# Mutating an antibody Fv against PF0239

The target is the UPF0147 protein PF0239 from *Pyrococcus furiosus*.

Target sequence: MIVEVVVMTNIEERINQIIQVLREQVVQDTAVPRNIRRAAEQAIEALQNKEKEPAVRAADAIAILEEISEDPNMPLHTRTIIWEVLGALEQIK

Starting Fv, numbered sequentially along each chain: VH: QVQLVQSGAEVKKPGASVKVSCKAFGYILTSSYMHWVRQAPGQGLEWVGWIGKPFGITNYAQKFQGRVTMTRDTSISTAYMELSRLRSDDTAVYYCARLVLSGYYFDIWGQGTMVTVSS VL: DIQMTQSPSSVSASVGDRVTIACRASESIGKYLNWYQQRPGKAPQLLIYAADNLESGVPSRFSGSGSGTDFTLTINSLQPEDFATYYCQQSHDEPLTFGGGTKLEIK

Folding the sequences together gives this model.
């Protein structure tokens, strides 16, 4: 029997990948300023809220990340990750 | 051994498009950001943009917005840059380059692809 | 955009000489400054990243220094294979920008 239980929707798989990127590349990076790491944690929490539709979860995460997107203290490597995450979230309807 | 191998030289007329390929060997293409940089004959280096990991999100220098498209085909470990509505000042060698994200520098470059735009 | 100014634009030097190349940023870039070597007809190759970190496999006669707006690449005891053009590149902000290059000619 082929296990089909985790043929996640393309959208849910994308959300899980975004969460993993935020966790591994931003939250766990101690060189990243604390306010930016906190925003990434809050975005993850918004994305994990299964009581909401994926598009609503994505919109909530976008709002959180956009608030810190122009922070002059954000290193370019972190800004690159945030720009990619915002782009990926915008593709979620 | 890590290397990037680009497609061969192209000659185009103004108004045409060109698509340059960049095949990655020795690493997983989606493990790094791929940037494109160009160099007009006898001139310095100019950043064009990047295509990201793992989501394939792109970011282009403002000068190229609306004319450049960066894509990839992960099944053949190949990145692409397409530049449309070519003009004579697009004549350059186009390089793909792998970004080391943590220090934000280019550690591996393709050999370059000469694109000549002439009427 | 951050403008990167290199000087001199070209230099002639003899084998064994010490050569310095300057790079100035139009605004503070911290230590987000990289140096590349480009031999004629070849792609650029990384020499130094983060102002003063030598890339693996690069000879120890190359060194970098500086922070903020003023940076220097130094080649001690110039060798024939160092005949190339050298570029600085800032990675503080997008668009990534390069200096105009310094052509090193051995004479």
């Amino acid at each position: 029997m082929i296990v089909e239980v985790v043929v996640m929707t393309n959208i849910e798989e994308r959300i899980n990948q975004i969460i993993q990127v935020l966790r591994e590349q931003v939250v766990q990076d101690t060189a990243v300023p604390r306010n930016i790491r906190r925003a990434a944690e809050q975005a993850i929490e918004a994305l994990q809220n299964k009581e909401k539709e994926p598009a609503v979860r994505a919109a909530d995460a976008i709002a959180i990340l956009e608030e810190i997107s122009e922070d002059p203290n954000m290193p370019l490597h972190t800004r690159t990750i945030i720009w990619e995450v915002l782009g990926a979230l915008e593709q979620i309807k | 051994q890590v290397q990037l191998v680009q497609s061969g030289a192209e000659v185009k007329k103004p108004g045409a498009s060109v698509k340059v390929s960049c095949k990655a060997f020795g690493y997983i293409l989606t493990s790094s950001y791929m940037h494109w940089v160009r160099q007009a004959p006898g001139q310095g280096l100019e950043w064009v943009g990047w295509i990201g990991k793992p989501f394939g999100i792109t970011n282009y220098a403002q000068k190229f917005q609306g004319r450049v498209t960066m894509t990839r085909d992960t099944s053949i470990s190949t990145a692409y840059m397409e530049l449309s509505r070519l003009r004579s000042d697009d004549t350059a060698v186009y390089y793909c380059a792998r970004l080391v994200l943590s220090g934000y520098y280019f550690d591996i470059w393709g050999q370059g692809t000469m694109v000549t735009v002439s009427s | 955009d951050i403008q990167m100014t290199q000087s001199p634009s070209s230099v002639s030097a003899s084998v064994g000489d010490r050569v310095t190349i300057a790079c100035r940023a139009s605004e503070s870039i911290g230590k987000y400054l990289n140096w590349y070597q480009q031999r004629p007809g070849k792609a650029p190759q990384l020499l130094i990243y983060a102002a003063d970190n030598l890339e693996s496999g690069v000879p120890s006669r190359f060194s970098g220094s500086g922070s903020g707006t003023d940076f220097t690449l130094t080649i001690n005891s110039l060798q024939p294979e160092d005949f190339a053009t050298y570029y600085c590149q800032q990675s503080h902000d997008e668009p990534l920008t390069f200096g105009g290059g310094t052509k090193l000619e051995i004479k």

All complexes here are computed models, so every binding outcome is a prediction rather than a measurement.

## 1. L:Ser91 to Val

L:Ser91, in CDR-L3, only grazes Leu76 (H: and L: mark the binder's heavy and light chains; target residues have no prefix). Mutating it to Val is predicted to be damaging. Val comes no closer to Leu76, while L:Asp93 gains a salt bridge to Arg79 and H:Leu101 loses its packing against Thr80. These shifts offer no clear explanation.

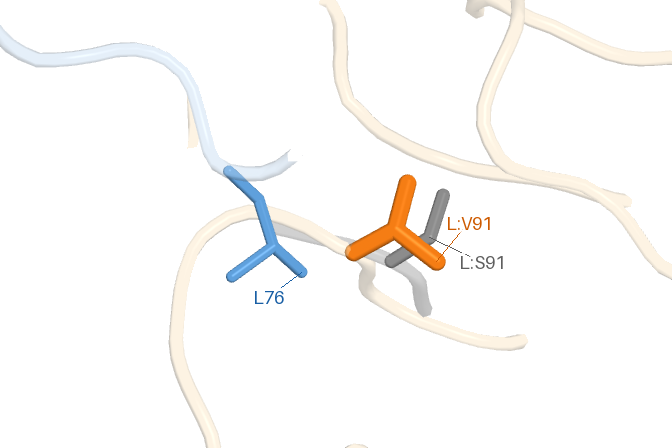
L:Ser91 to Val beside Leu76, with the old side chain gray, the new one orange and the target blue. Each close-up shows one of several predicted models, with close polar atoms joined by dashes; the discussion ignores those that don't recur across predictions.

## 2. H:Gly52 to His and H:Leu101 to Tyr

H:Gly52 in CDR-H2 brushes Glu84, and H:Leu101 in CDR-H3 rests against His77, Thr80 and Ile81. With both enlarged, the modelled interaction gets much weaker. The Fv cannot be placed reliably, perhaps because one or both rings crowd the target helix.

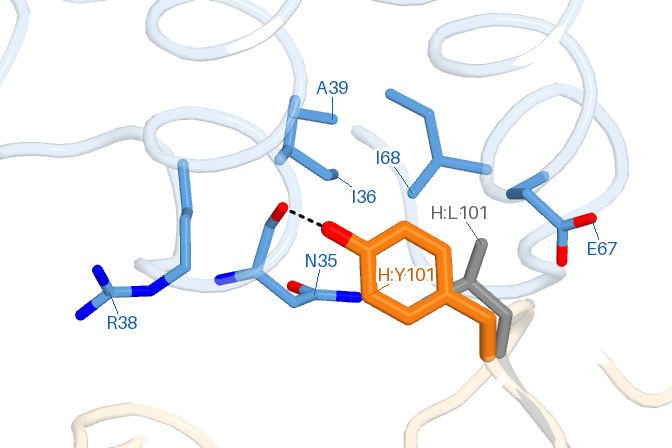
H:Leu101 to Tyr, with the earlier design overlaid, near Asn35, Ile36, Arg38, Ala39, Glu67 and Ile68.

## 3. H:Ser102 to Arg

H:Ser102, in CDR-H3, makes marginal contact with His77. The Arg variant is predicted to bind slightly more tightly. Its long, positive side chain forms a salt bridge with Asp29 in a target loop, which probably explains the gain. This becomes the template, the best design so far, on which further mutations are made.

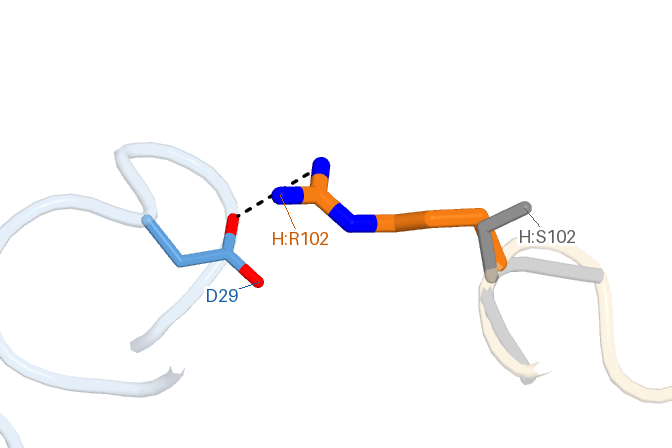
H:Ser102 to Arg, shown with Asp29.

## 4. H:Phe55 to Ile and L:Asp93 to Glu

H:Phe55 in CDR-H2 spans two helical stretches, touching Arg14, Gln17, Ile18 and Val21 on one and Glu84 and Ala88 on the other; its backbone also hydrogen bonds to Glu84. L:Asp93 hardly reaches Leu76. The pair of mutations is predicted to be severely damaging, and no dependable pose emerges. Losing the well-packed ring is the likelier cause, though neither change is tested alone.

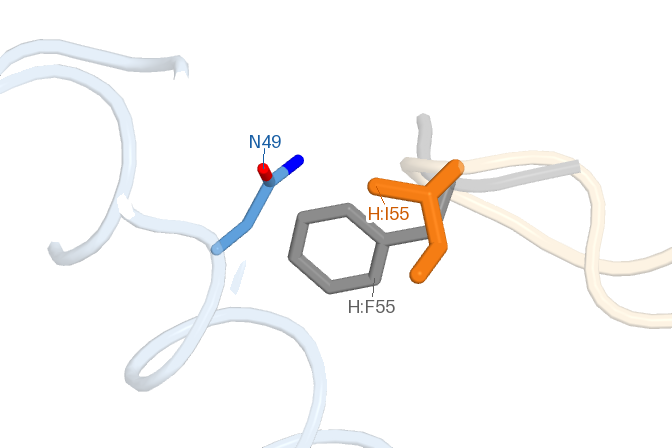
H:Phe55 to Ile, with the template overlaid, near Asn49.

## 5. H:Lys53 to Tyr and H:Phe55 to Trp

H:Lys53 contributes a backbone hydrogen bond to Glu84, while H:Phe55 lies across the two helices. This variant is predicted to bind a little more tightly and becomes the template. H:Tyr53 retains the backbone bond. H:Trp55 covers the same residues as Phe but trades its backbone bond to Glu84 for a hydrogen bond to Gln17. This comparison alone cannot say which mutation helps.

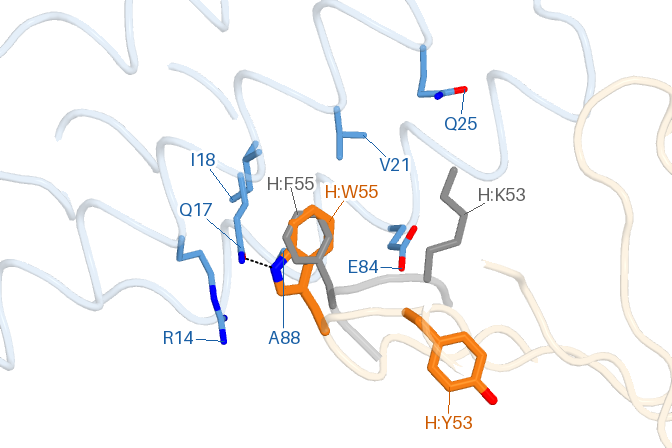
H:Lys53 to Tyr and H:Phe55 to Trp among Arg14, Gln17, Ile18, Val21, Gln25, Glu84 and Ala88.

## 6. H:Tyr104 to Leu

H:Tyr104 in CDR-H3 lies against Leu76, His77 and Thr80, and hydrogen bonds to Thr80. With Leu, the modelled interaction gets far weaker. Leu still meets Leu76 and His77 but lets go of Thr80. Elsewhere, H:Trp50 and H:Thr58 lose contacts with Trp83 and H:Tyr53 loses its bond to Glu84, although the H:Trp55 backbone gains one to Gln91. Tyrosine's reach and hydroxyl seem to help seat the whole heavy chain.

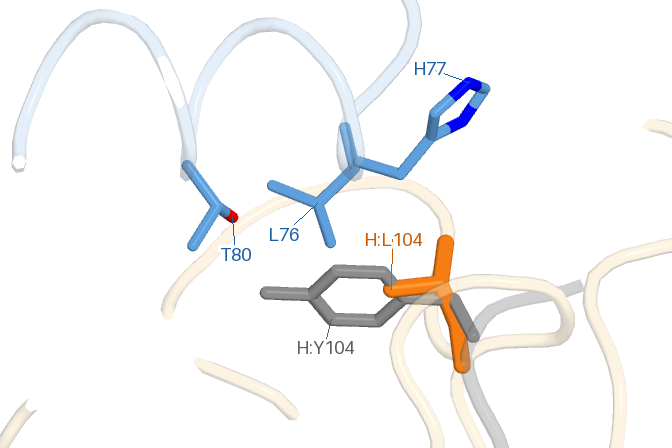
H:Tyr104 to Leu with Leu76, His77 and Thr80.

## 7. H:Tyr104 to Val and L:Leu96 to Tyr

Here the tyrosine bonded to Thr80 becomes Val, while L:Leu96, a CDR-L3 residue skimming Leu76, becomes Tyr. The variant is predicted to bind much more weakly, and its placement is uncertain. Val, like Leu, lacks the ring and hydroxyl, and a tyrosine on the light chain apparently cannot compensate.

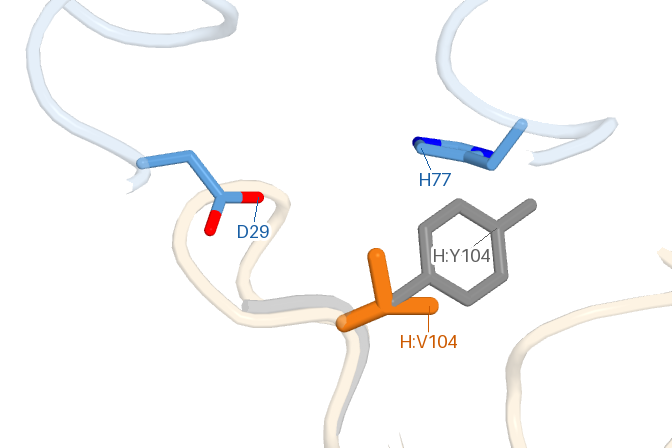
H:Tyr104 to Val, with the template overlaid, near Asp29 and His77.

## 8. H:Tyr33 to Arg

H:Tyr33 in CDR-H1 leans on Thr80 and Glu84 and hydrogen bonds to the latter. Arg is predicted to be highly damaging. One might expect a salt bridge to Glu84, but the model settles on no convincing complex. Possibly the long, charged side chain cannot be accommodated so close to the helix.

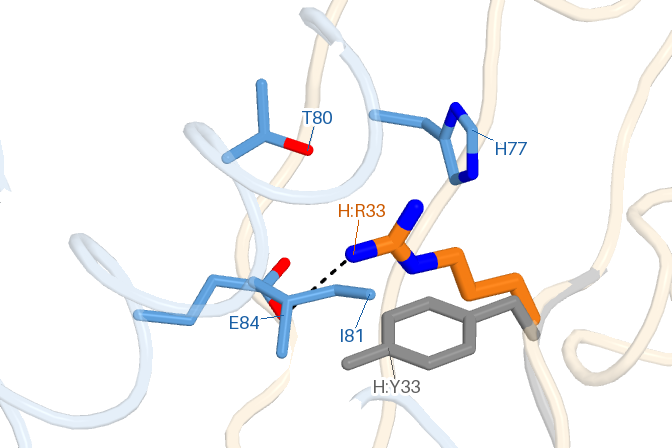
H:Tyr33 to Arg, with the template overlaid, near His77, Thr80, Ile81 and Glu84.

## 9. H:Ile57 to Thr

In this template, H:Ile57 of CDR-H2 sits against Glu84 and Gly87. Thr is predicted to be tolerated, with no real gain, so Ile stays. Thr contacts Trp83 and Glu84 and hydrogen bonds to Glu84. H:Tyr53 picks up Val21 and Gln25 but drops its bond to Glu84, and H:Thr58 and H:Asn59 lose contacts with Trp83. Gains and losses appear to cancel.

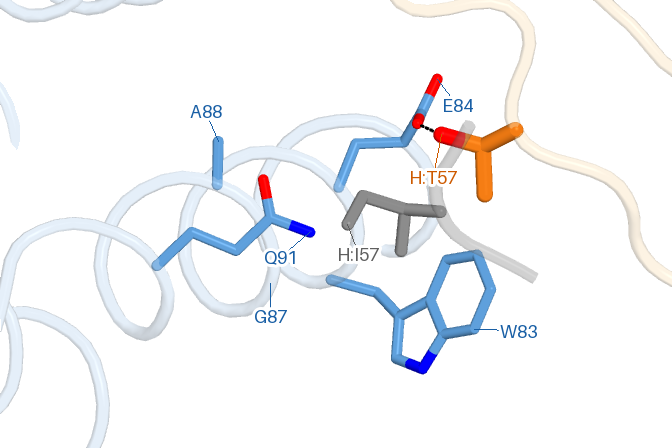
H:Ile57 to Thr with Trp83, Glu84, Gly87, Ala88 and Gln91.

## 10. H:Trp55 to Phe

H:Trp55 bridges the two helices and hydrogen bonds to Gln17. Returning it to Phe is predicted to be advantageous, and the change is kept. Phe touches the same residues and recovers the backbone bond to Glu84. The H:Gly56 backbone now also bonds to Glu84, H:Ile57 reaches Ala88, and H:Tyr33 reaches Ile81. The smaller ring probably lets CDR-H2 settle more snugly. Since this template differs from variant 3 only by H:Tyr53, that residue likely supplies the gain in variant 5.

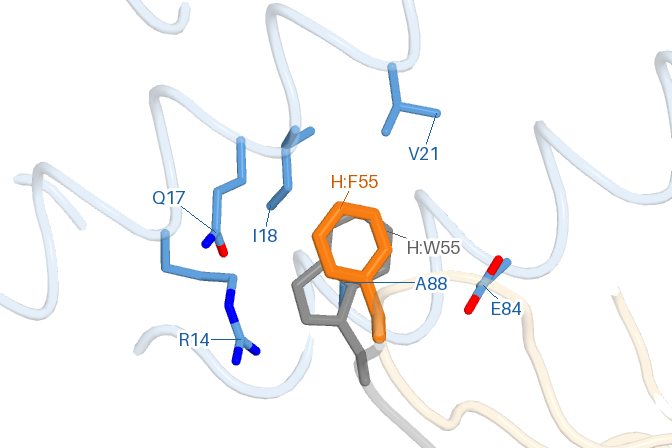
H:Trp55 to Phe among Arg14, Gln17, Ile18, Val21, Glu84 and Ala88.

## 11. H:Tyr33 to Arg

H:Tyr33 now touches Ile81 as well as Thr80 and its hydrogen-bond partner Glu84. With Arg in this setting, the modelled interaction again gets much weaker, leaving no trustworthy pose. The problem therefore seems independent of whether Phe or Trp occupies H:55.

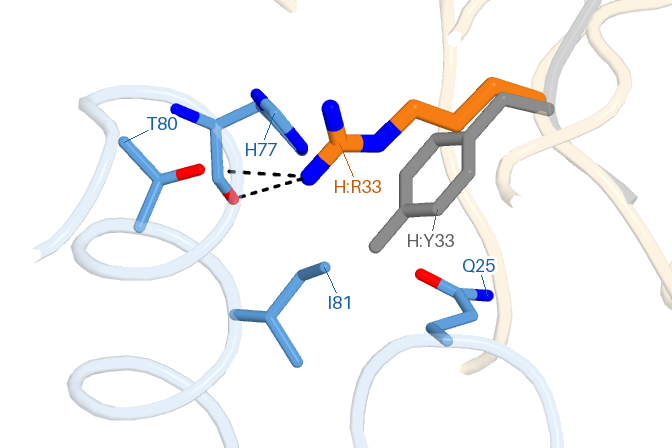
H:Tyr33 to Arg, with the template overlaid, near Gln25, His77, Thr80 and Ile81.

## 12. H:Ile57 to Val

H:Ile57 covers Glu84, Gly87 and Ala88, and Val shortens it by one carbon. The variant is predicted to bind more weakly. Val keeps those neighbours and H:Trp50 gains Glu84, but hydrogen bonds from H:Gly56 to Glu84 and H:Arg102 to Gln25 vanish, as does the H:Tyr33 contact with Ile81. The shorter side chain may subtly shift how the Fv sits.

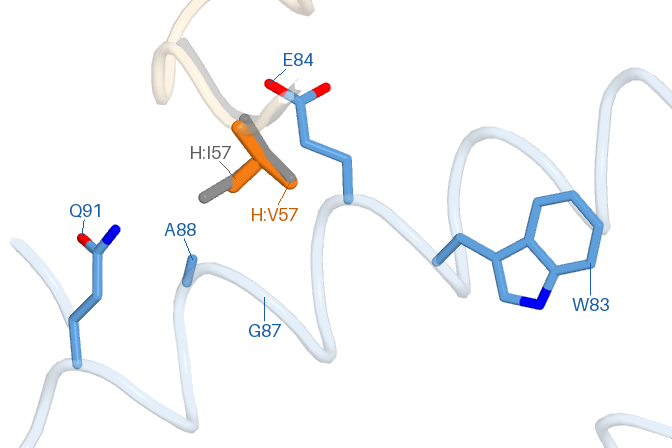
H:Ile57 to Val with Trp83, Glu84, Gly87, Ala88 and Gln91.

## 13. H:Gly56 to Asn and H:Leu101 to Gln

H:Gly56 bonds to Glu84 through its backbone, and H:Leu101 contacts His77 and Ile81. Together the mutations are predicted to be damaging. Asn preserves the backbone bond, and Gln keeps the packing while adding hydrogen bonds to Thr80 and the His77 backbone. Other polar contacts form, but H:Tyr33 loses Ile81, H:Phe55 loses Arg14 and H:Arg102 loses Gln25. The new bonds may not repay the cost of stripping water from Gln, or the loop may need glycine's flexibility.

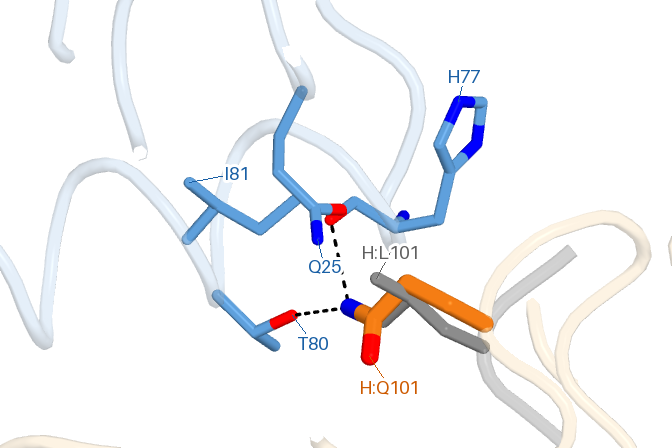
H:Leu101 to Gln with Gln25, His77, Thr80 and Ile81.

## 14. H:Ile57 to Lys and L:Ser91 to Trp

H:Ile57 lies over Glu84, Gly87 and Ala88, whereas L:Ser91 is at the fringe by Leu76. This variant is predicted to bind far more weakly. Lys leaves Gly87 and Ala88 to lie along Trp83 and Glu84, and the new Trp merely brushes Leu76 and His77. Among other rearrangements, H:Tyr33 loses its bond to Glu84 and H:Phe55 slips off Arg14 and Val21. A charge probably suits the small nonpolar patch poorly, though the bulky Trp may contribute.

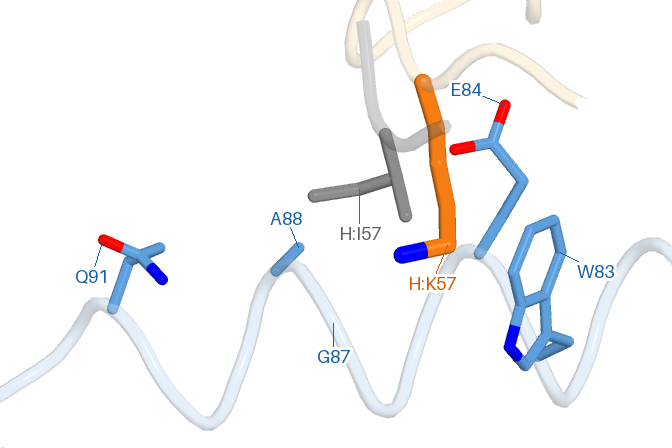
H:Ile57 to Lys with Trp83, Glu84, Gly87, Ala88 and Gln91.

## 15. H:Tyr53 to Lys and H:Pro54 to Phe

H:Tyr53 contacts Val21 and Ile81 and hydrogen bonds to Gln25 and, through its backbone, Glu84. H:Pro54 scarcely meets Val21 and Glu84. With both mutations the modelled interaction gets stronger, giving a new template. H:Lys53 largely withdraws, while H:Phe54 nestles against Val21, Gln25 and Glu84 and makes a backbone bond to Glu84. H:Tyr33 loses Ile81 and H:Arg102 loses Gln25. A ring seems to serve this patch better from H:54 than from H:53, although the two mutations are not separated.

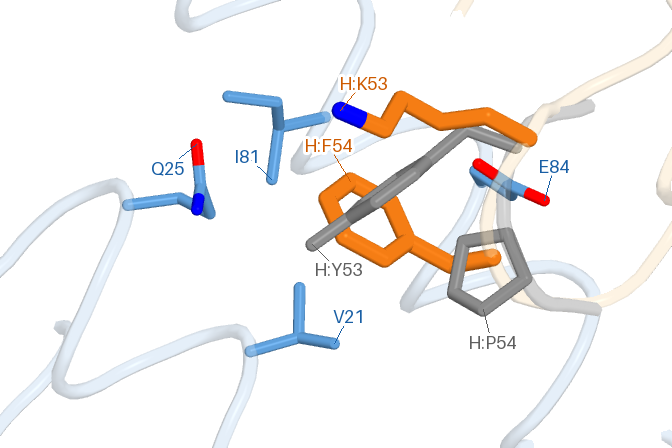
H:Tyr53 to Lys and H:Pro54 to Phe with Val21, Gln25, Ile81 and Glu84.

## 16. H:Tyr33 to Thr and L:Leu96 to Ile

H:Tyr33 rests on Thr80 and Glu84, bonding to the latter, and L:Leu96 just skims Leu76. The combination is predicted to be tolerated, and the template is unchanged. Thr only grazes Glu84, and Ile stays peripheral. New backbone bonds from H:Ile57 to Glu84 and H:Thr58 to Trp83 may offset the lost contacts. The tyrosine looks dispensable here, suggesting that the trouble in variants 8 and 11 comes from Arg itself.

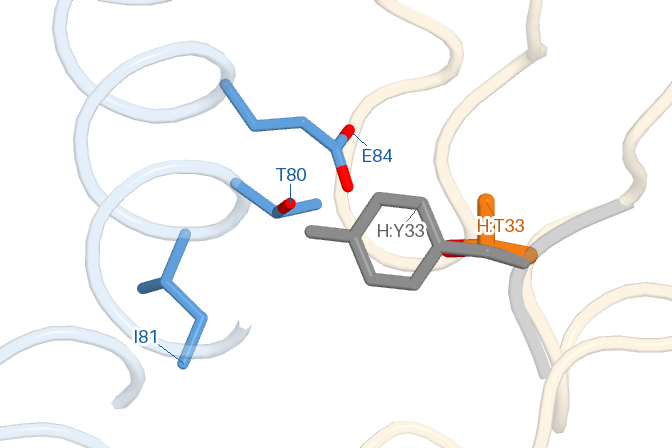
H:Tyr33 to Thr with Thr80, Ile81 and Glu84.

## 17. H:Ile57 to Phe

This mutation puts a ring where H:Ile57 meets Glu84, Gly87 and Ala88. The variant is predicted to bind more weakly. Phe keeps Gly87 and Ala88 but exchanges Glu84 for Gln91, while H:Phe55 trades Arg14 for Val85. The ring may be too large to sit where Ile does.

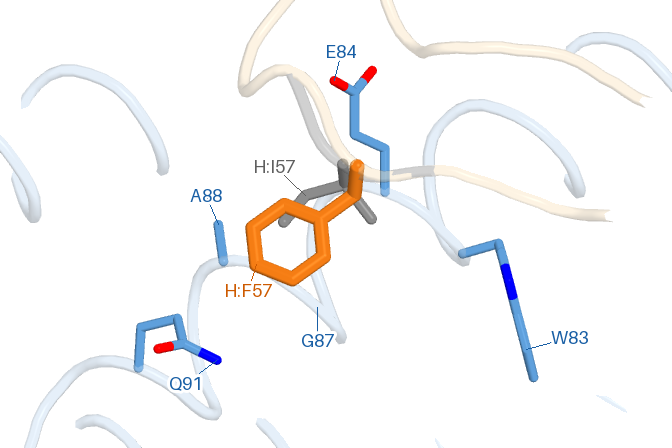
H:Ile57 to Phe with Trp83, Glu84, Gly87, Ala88 and Gln91.

## What the target wants from a binder

Variant 15 is the best overall and is predicted to bind far more tightly than the starting Fv. Its net mutations are H:Pro54 to Phe and H:Ser102 to Arg.

Final sequence: VH: QVQLVQSGAEVKKPGASVKVSCKAFGYILTSSYMHWVRQAPGQGLEWVGWIGKFFGITNYAQKFQGRVTMTRDTSISTAYMELSRLRSDDTAVYYCARLVLRGYYFDIWGQGTMVTVSS VL: DIQMTQSPSSVSASVGDRVTIACRASESIGKYLNWYQQRPGKAPQLLIYAADNLESGVPSRFSGSGSGTDFTLTINSLQPEDFATYYCQQSHDEPLTFGGGTKLEIK

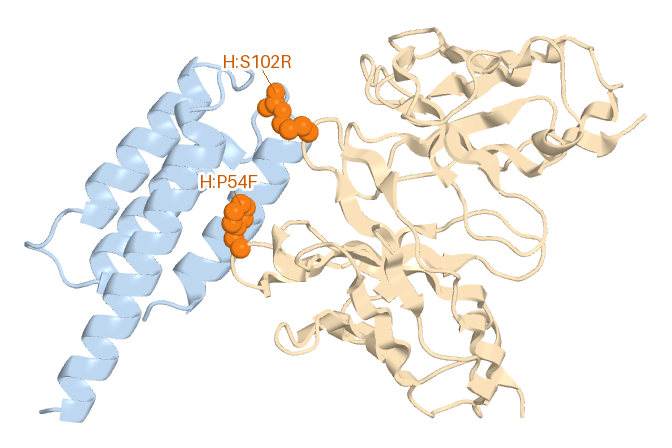
The final complex, with the target pale blue, the binder pale orange and side chains that differ from the start as orange spheres.

The predictions favor a heavy-chain grip on the helix running from Leu76 to Gln91, with the backbone of H:54 to H:56 hydrogen bonding to Glu84. In CDR-H2 they favor Phe at H:54 against Val21 and Gln25, Phe rather than Trp at H:55 across both helices, and Ile at H:57, where Thr is tolerated but Val and Phe fall short. In CDR-H3 they favor Tyr at H:104 to engage Thr80 and Arg at H:102 to pair with Asp29. H:Leu101, H:Gly52 and H:Gly56 seem worth keeping, though they are changed only in paired mutations. H:Trp50 and L:Glu94 lie against Trp83 and remain untested.

The models argue against Arg at H:33 despite the nearby Glu84, against aliphatic replacements for H:Tyr104 and, less certainly, against Ile at H:55 or Lys at H:57. They favor close nonpolar fit and backbone hydrogen bonds over the helices, with added positive charge directed toward Asp29 in the loop.